# Designing a nanobody against a Flavobacterium immunity protein

The target is an Immunity protein 35 domain-containing protein from Flavobacterium columnare, or possibly one domain of it.

Target sequence: MLTDQEMLKVAERYLEKRKGTKTIDVIIEGIYKKPYGNIYSYQSKDYIDTGNFNKSLVGNAPFLVEKETGRVVQFSTSTILEEEIKAYENGTIGKSLDLYWYPDEDRFDYK

The site spans two stretches of target strand, I27 to K34 and I39 to S41, flanked by loops and by helical residues such as Y47, I48, D49, L81 and E82. The binder is a 113-residue nanobody, numbered sequentially along its chain.

Starting design: EVQLVESGGGVVQPGGSLRLSCVASRITVSFNTMAWYRQTPGNQRDWLATINSRGNIDYADSVKGRFTVSRDNAKNTVYLQMNSLRPEDTALYYCRDMPFNYWGQGTLVTVSS

Modelled complex:
């Protein structure tokens, strides 16, 4: 069972992994707590540091860090967050090549 | 689900003051970027103020100097202190969780002589 701080560290590692060669720095902007883990939203570091709304991102989908395993589940931008949460909770979340990230193995998977 | 509950609205004379509260569940107001908006009938919601985890606060020009955002982390609550109220401040006031785009139900402020 991961603590809130441990899940946050996984979330930060995931953002670093996903950044790759992109030039825009991002950081965690929000935490939405669930019994099974925490859902994280991210935003442009420049916007968060300065308050300059013109630096804010759009189309940046949240992701879940599972409390028991630290597995990351990336929500889609194609539907609203509540529908993605329902799909995850009901076991009907849509598959994609990057749906899951396993932090201990540094491995993406769809199952 | 996230719930945001605004309160503190009411009727006040021009020049008066009110403090609005927004109590949140499932999100942490000290971490999440939170905002205040207001709406008059037939119009879009107007942004008023934003506060983020770094303590950066930004205000719309129309309220700068009169309205102040603050928070109480222990109560998971965001406040909007409204001073020098004018009739044009009459509106339904909303709290918004920006990262996940959740809204409260609104609290009505009426500024009337």
């Amino acid at each position: 069972m991961l603590t809130d701080q441990e899940m946050l560290k996984v979330a930060e590692r995931y953002l670093e992994k996903r950044k790759g060669t992109k030039t825009i720095d991002v950081i965690i902007e929000g935490i939405y707590k669930k019994p099974y883990g925490n859902i994280y939203s991210y935003q442009s570091k420049d916007y968060i540091d300065t308050g300059n709304f013109n630096k804010s991102l759009v189309g940046n989908a949240p992701f879940l860090v599972e409390k028991e395993t630290g597995r990351v589940v990336q929500f889609s931008t194609s539907t609203i967050l509540e529908e993605e949460i329902k799909a995850y909770e009901n076991g009907t979340i849509g598959k994609s090549l990057d749906l899951y990230w396993y932090p201990d193995e540094d491995r993406f998977d769809y199952k | 689900e996230v719930q945001l509950v605004e309160s503190g609205g009411g009727v006040v004379q021009p020049g008066g003051s009110l403090r609005l509260s927004c109590v949140a569940s499932r999100i942490t107001v000290s971490f999440n970027t939170m905002a205040w908006y207001r709406q008059t009938p037939g119009n879009q919601r107007d942004w008023l103020a934003t506060i983020n985890s770094r303590g950066n606060i930004d205000y719309a020009d129309s309220v700068k100097g009169r309205f102040t955002v603050s928070r109480d982390n222990a109560k998971n609550t965001v406040y909007l202190q409204m001073n020098s109220l004018r009739p044009e401040d009459t509106a339904l006031y909303y709290c918004r969780d920006m990262p996940f785009n959740y809204w409260g139900q609104g609290t009505l402020v009426t500024v009337s002589s």

All structures and binding outcomes here are computed, and none has been tested by experiment. Each round makes one replacement in the current lead, initially the starting design.

## CDR3 and the target's strands

Round 1 tries F100I, a large predicted loss. The binder's F100 lies against both strand segments, touching target G30, I31, Y32, I39, Y40, S41, P62 and L81. With isoleucine, no reliable complex emerges. A shorter, branched side chain probably cannot cover the same surface as a flat ring.

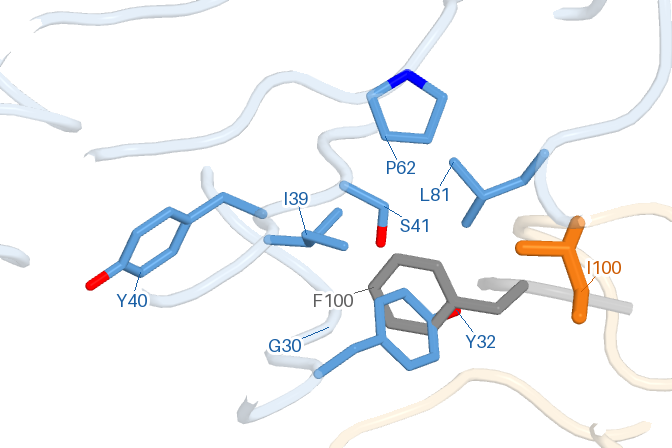
F100I beside target G30, Y32, I39, Y40, S41, P62 and L81, with the old side chain gray, the new one orange and target residues blue. Only one of the repeated predictions is pictured each time, with dashes for its possible hydrogen bonds; the text counts only contacts that most of the models share.

In round 2, F100N gives a far poorer predicted binder. Again the model finds no dependable binding arrangement. A small polar amide seems ill suited to this largely nonpolar patch.

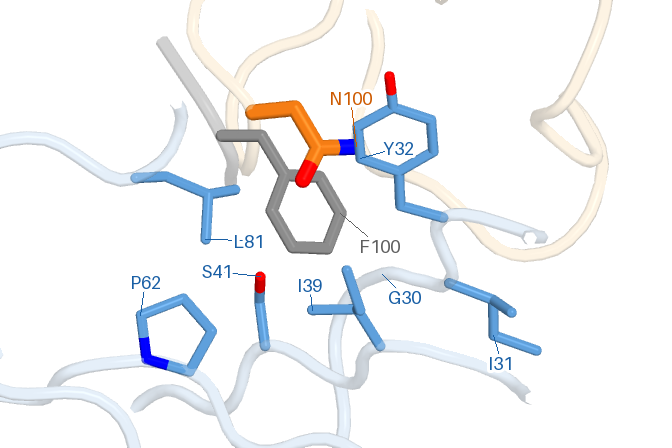
F100N with target G30, I31, Y32, I39, S41, P62 and L81.

P99L, in round 3, brings a large predicted loss. Proline rests on target E29 and G30, and its backbone hydrogen-bonds to target S41. The leucine variant cannot be placed with confidence, perhaps because proline's rigidity shapes the loop that presents F100.

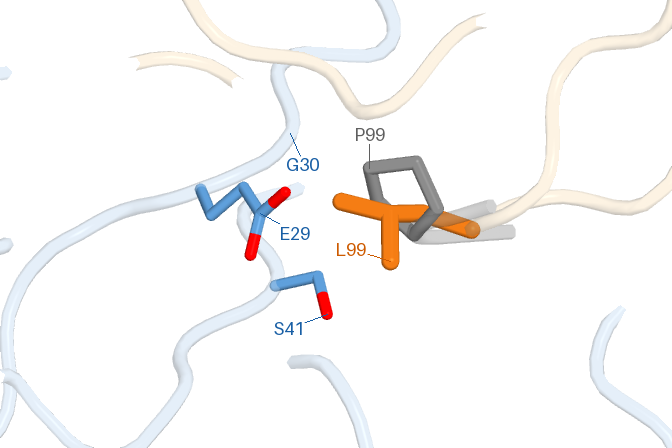
P99L with target E29, G30 and S41.

Round 4 makes M98Q, a better predicted binder. Methionine has no consistent contact with the target, whereas glutamine hydrogen-bonds to target Y47. An amide of similar length apparently puts an idle position to use. This design becomes the current lead.

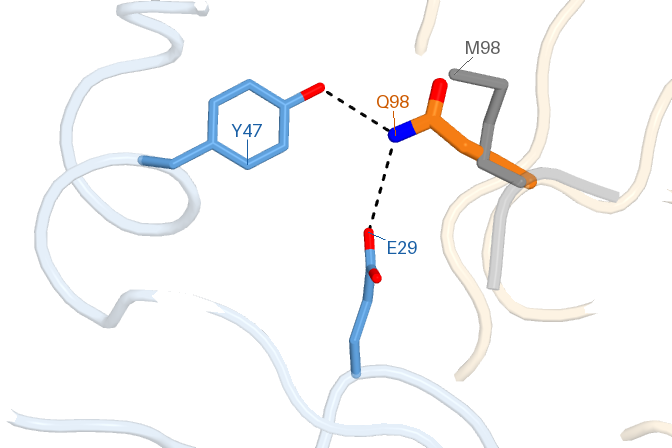
M98Q with target E29 and Y47.

With Y102F in round 5, predicted binding is essentially unchanged. Tyrosine touches target Y32 and E82 and hydrogen-bonds to the latter. Phenylalanine keeps only the Y32 contact, suggesting that the hydroxyl adds little. The current lead retains tyrosine.

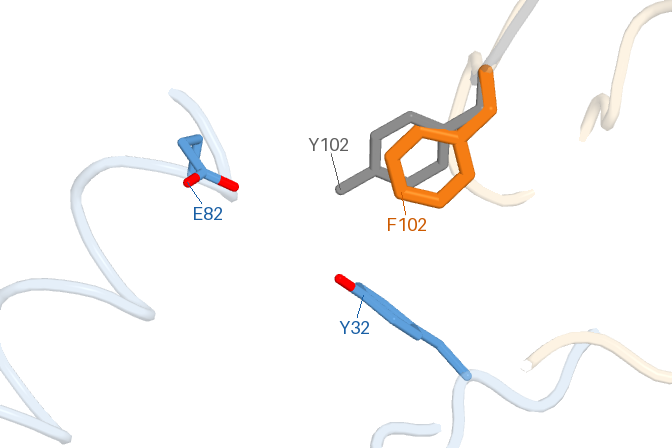
Y102F with target Y32 and E82.

## CDR1 and CDR3 around target G30

Round 6 introduces N32G, and the predicted loss is large. The binder's asparagine sits against target G30 and hydrogen-bonds to the backbone of target I31. Glycine instead forms a backbone-to-backbone bond with target E29, while binder R26 comes near the similarly charged target K34. The new bond seems a poor substitute for the amide's fit against the strand.

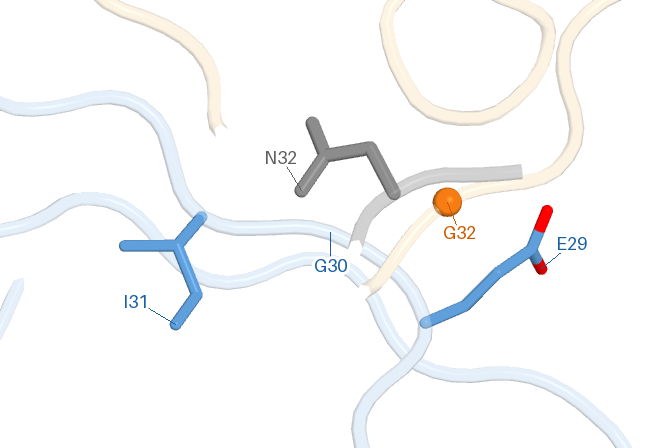
N32G with target E29, G30 and I31.

F100W makes a much poorer predicted binder in round 7. Phenylalanine's broad contact with both strands gives way to an uncertain pose. Aromatic character alone is not enough, and the double ring may be too bulky.

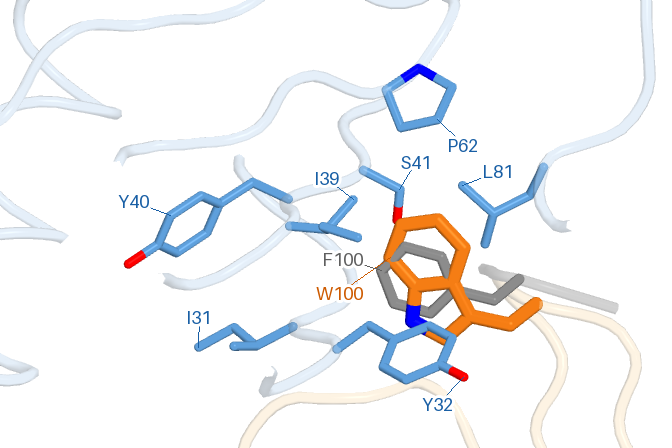
F100W with target I31, Y32, I39, Y40, S41, P62 and L81.

## CDR2 between strand and helix

Round 8 tests S53R and yields a large predicted gain. Serine only grazes target I48. Arginine reaches the strand, lying against target I27 and hydrogen-bonding to the backbone of target I28. Its long hydrocarbon stem and polar tip plausibly suit a spot that offers both a nonpolar side chain and exposed backbone. R53 joins Q98 in the current lead.

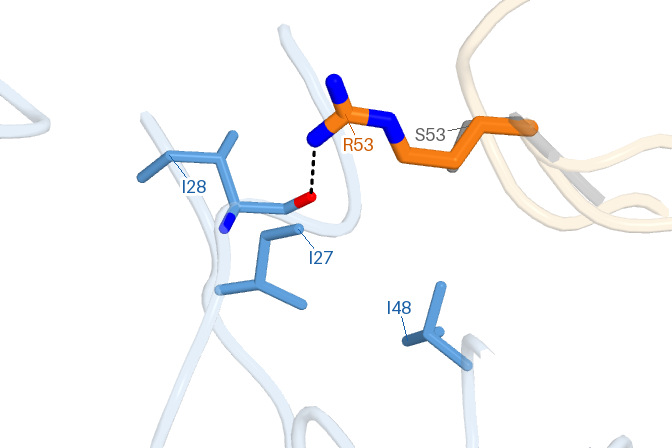
S53R with target I27, I28 and I48.

N56S, in round 9, leaves predicted binding about level. Asparagine hydrogen-bonds to the backbone of target I48 and D49, while serine makes no lasting contact. These bonds may be worth little because water can satisfy the same groups. The current lead keeps N56.

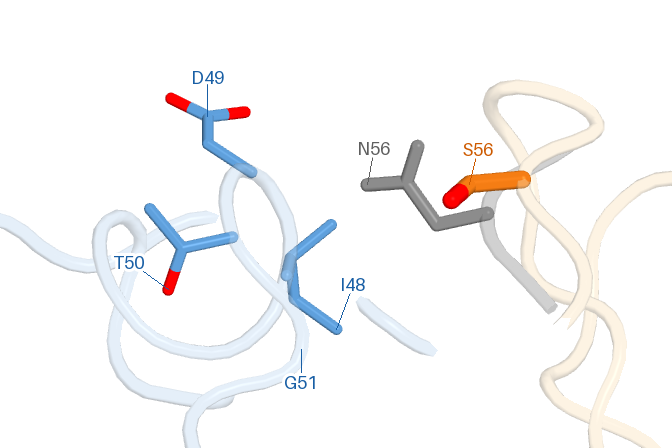
N56S with target I48, D49, T50 and G51.

In round 10, R53I causes a large predicted loss. Isoleucine touches target I27, E29 and I48 but cannot make arginine's bond to the I28 backbone. Binder F31 also loses contact with target E29 and G30, binder T33 stops packing against E29, and binder E1 approaches the like-charged target E82. Nonpolar contact here appears to come at the expense of the neighboring fit.

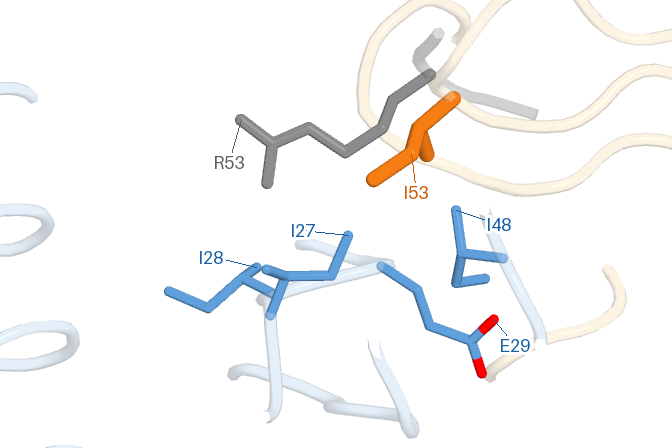
R53I with target I27, I28, E29 and I48.

R53F in round 11 is a far poorer predicted binder. The ring meets target I27 and I48, again without the bond to I28. Binder T33 and Q98 both lose hydrogen bonds that they make to target E29 in the current lead, and T33 loses its packing there too. A new backbone bond from binder V2 to target Y32 does not compensate. Serine, isoleucine and phenylalanine all lack arginine's far-reaching donor, which may explain its advantage.

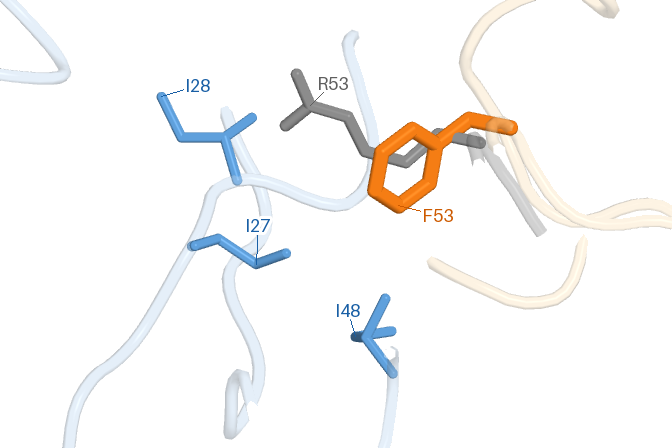
R53F with target I27, I28 and I48.

## CDR1 and CDR3 along target I28 to K33

Round 12 brings N32Y, a large predicted loss. Asparagine's fit against target G30 and I31 is replaced by no trustworthy pose at all. There is probably too little room for a ring so close to the strand.

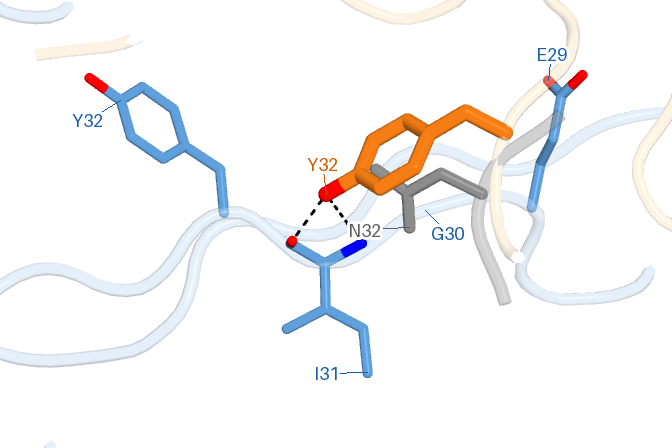
N32Y with target E29, G30, I31 and Y32.

For F31H, in round 13, the predicted loss is large. Phenylalanine covers target I28 through I31, and histidine keeps those contacts except G30. That modest change hardly explains the result, though a more polar ring may sit poorly against the two isoleucines.

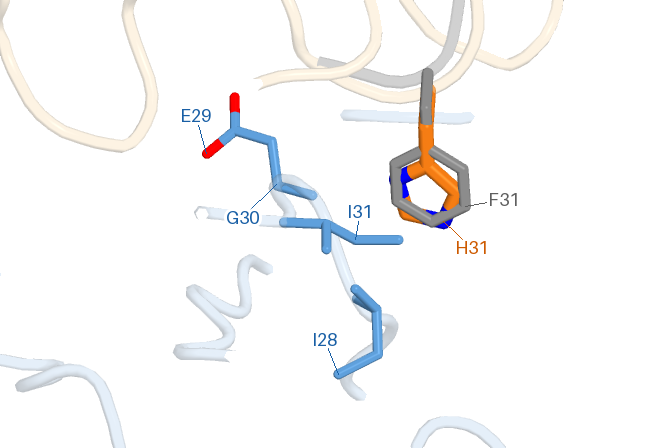
F31H with target I28, E29, G30 and I31.

Round 14 tries F100Y, a poorer predicted binder. Tyrosine keeps most of phenylalanine's packing and adds hydrogen bonds to the backbone of target G30, I39 and S41. However, it loses target Y40, and binder P99 loses its bond to target S41. Tyrosine fares better than the other replacements here, consistent with a pocket sized for a plain phenyl ring, where even a hydroxyl disturbs the fit.

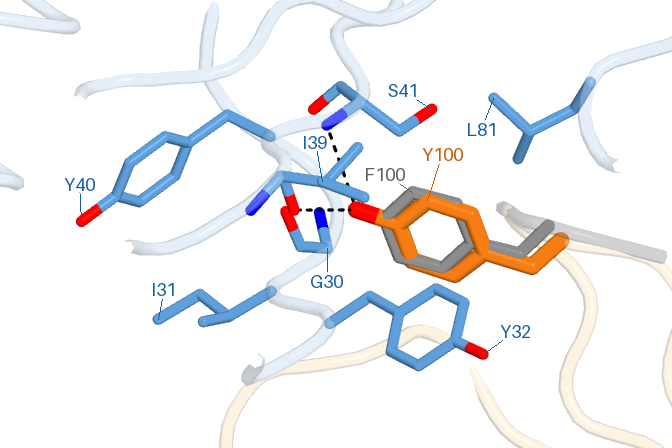
F100Y with target G30, I31, Y32, I39, Y40, S41 and L81.

N32R produces a large predicted loss in round 15. Arginine merely brushes target E29 and I31, without asparagine's backbone bond. Binder R26 and I27 leave target Y32, and R26 loses its backbone pairing with target K33. Meanwhile, binder W47 and T50 meet target F53, and binder N52 bonds to the backbone of target Y47. The nanobody seems to shift away from the strand's far end. Together with glycine and tyrosine, this suggests that position 32 needs a compact hydrogen-bonding side chain.

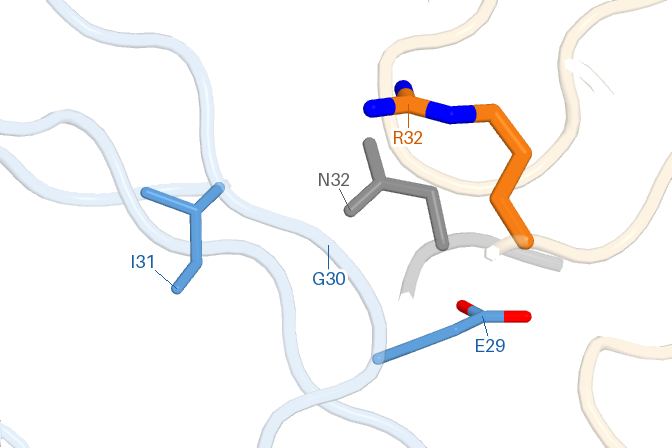
N32R with target E29, G30 and I31.

In round 16, T28V gives a better predicted binder. Threonine scarcely reaches target I31 and K33, whereas valine packs against both. Exchanging a hydroxyl for a methyl preserves the branched shape and likely suits the isoleucine and the lysine's hydrocarbon stem. V28 is carried forward.

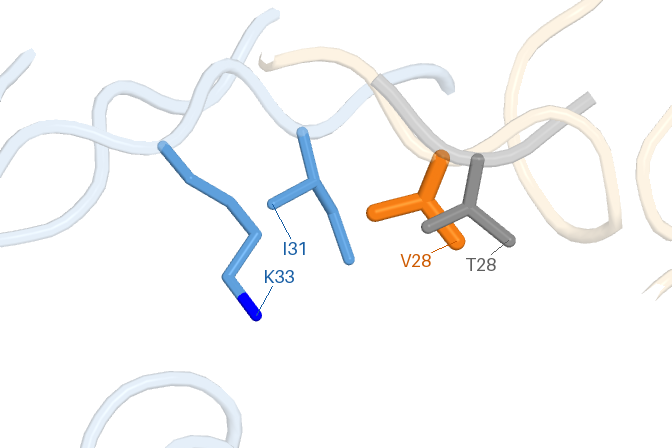
T28V with target I31 and K33.

## The whole interface

The best design combines T28V, S53R and M98Q. It is a far better predicted binder than the start, with a confidently modelled interface.

Final design: EVQLVESGGGVVQPGGSLRLSCVASRIVVSFNTMAWYRQTPGNQRDWLATINRRGNIDYADSVKGRFTVSRDNAKNTVYLQMNSLRPEDTALYYCRDQPFNYWGQGTLVTVSS

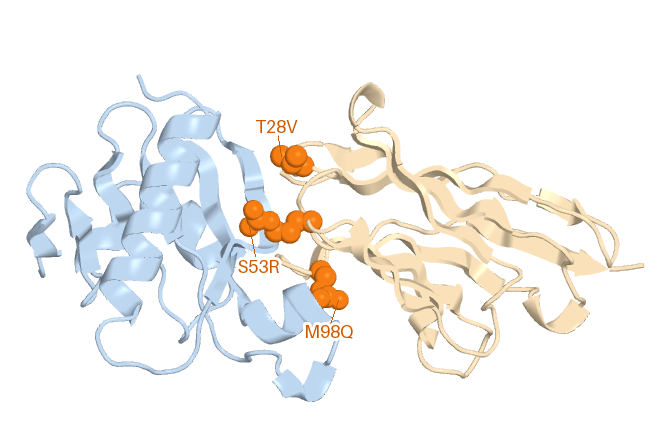
The final complex, with the target pale blue, the binder pale orange and side chains that differ from the start as orange spheres.

The predictions favor a binder that follows the target strand from I27 to K33 closely. In CDR3, they favor phenylalanine at 100 against both strands, proline at 99, and glutamine at 98 bonding to target E29 and Y47. In CDR1, they favor a small nonpolar side chain at 28, phenylalanine at 31, and asparagine at 32 bonding to the target backbone. In CDR2, arginine at 53 supplies both packing and a backbone bond. The hydrogen bonds from binder positions 56 and 102 each appear dispensable.

The changes to avoid, on these predictions, are altering the size or polarity of the rings at 31 and 100, giving up the proline, shrinking or enlarging residue 32, and putting a purely nonpolar side chain at 53. New contacts are not favored when they displace existing ones along the strands.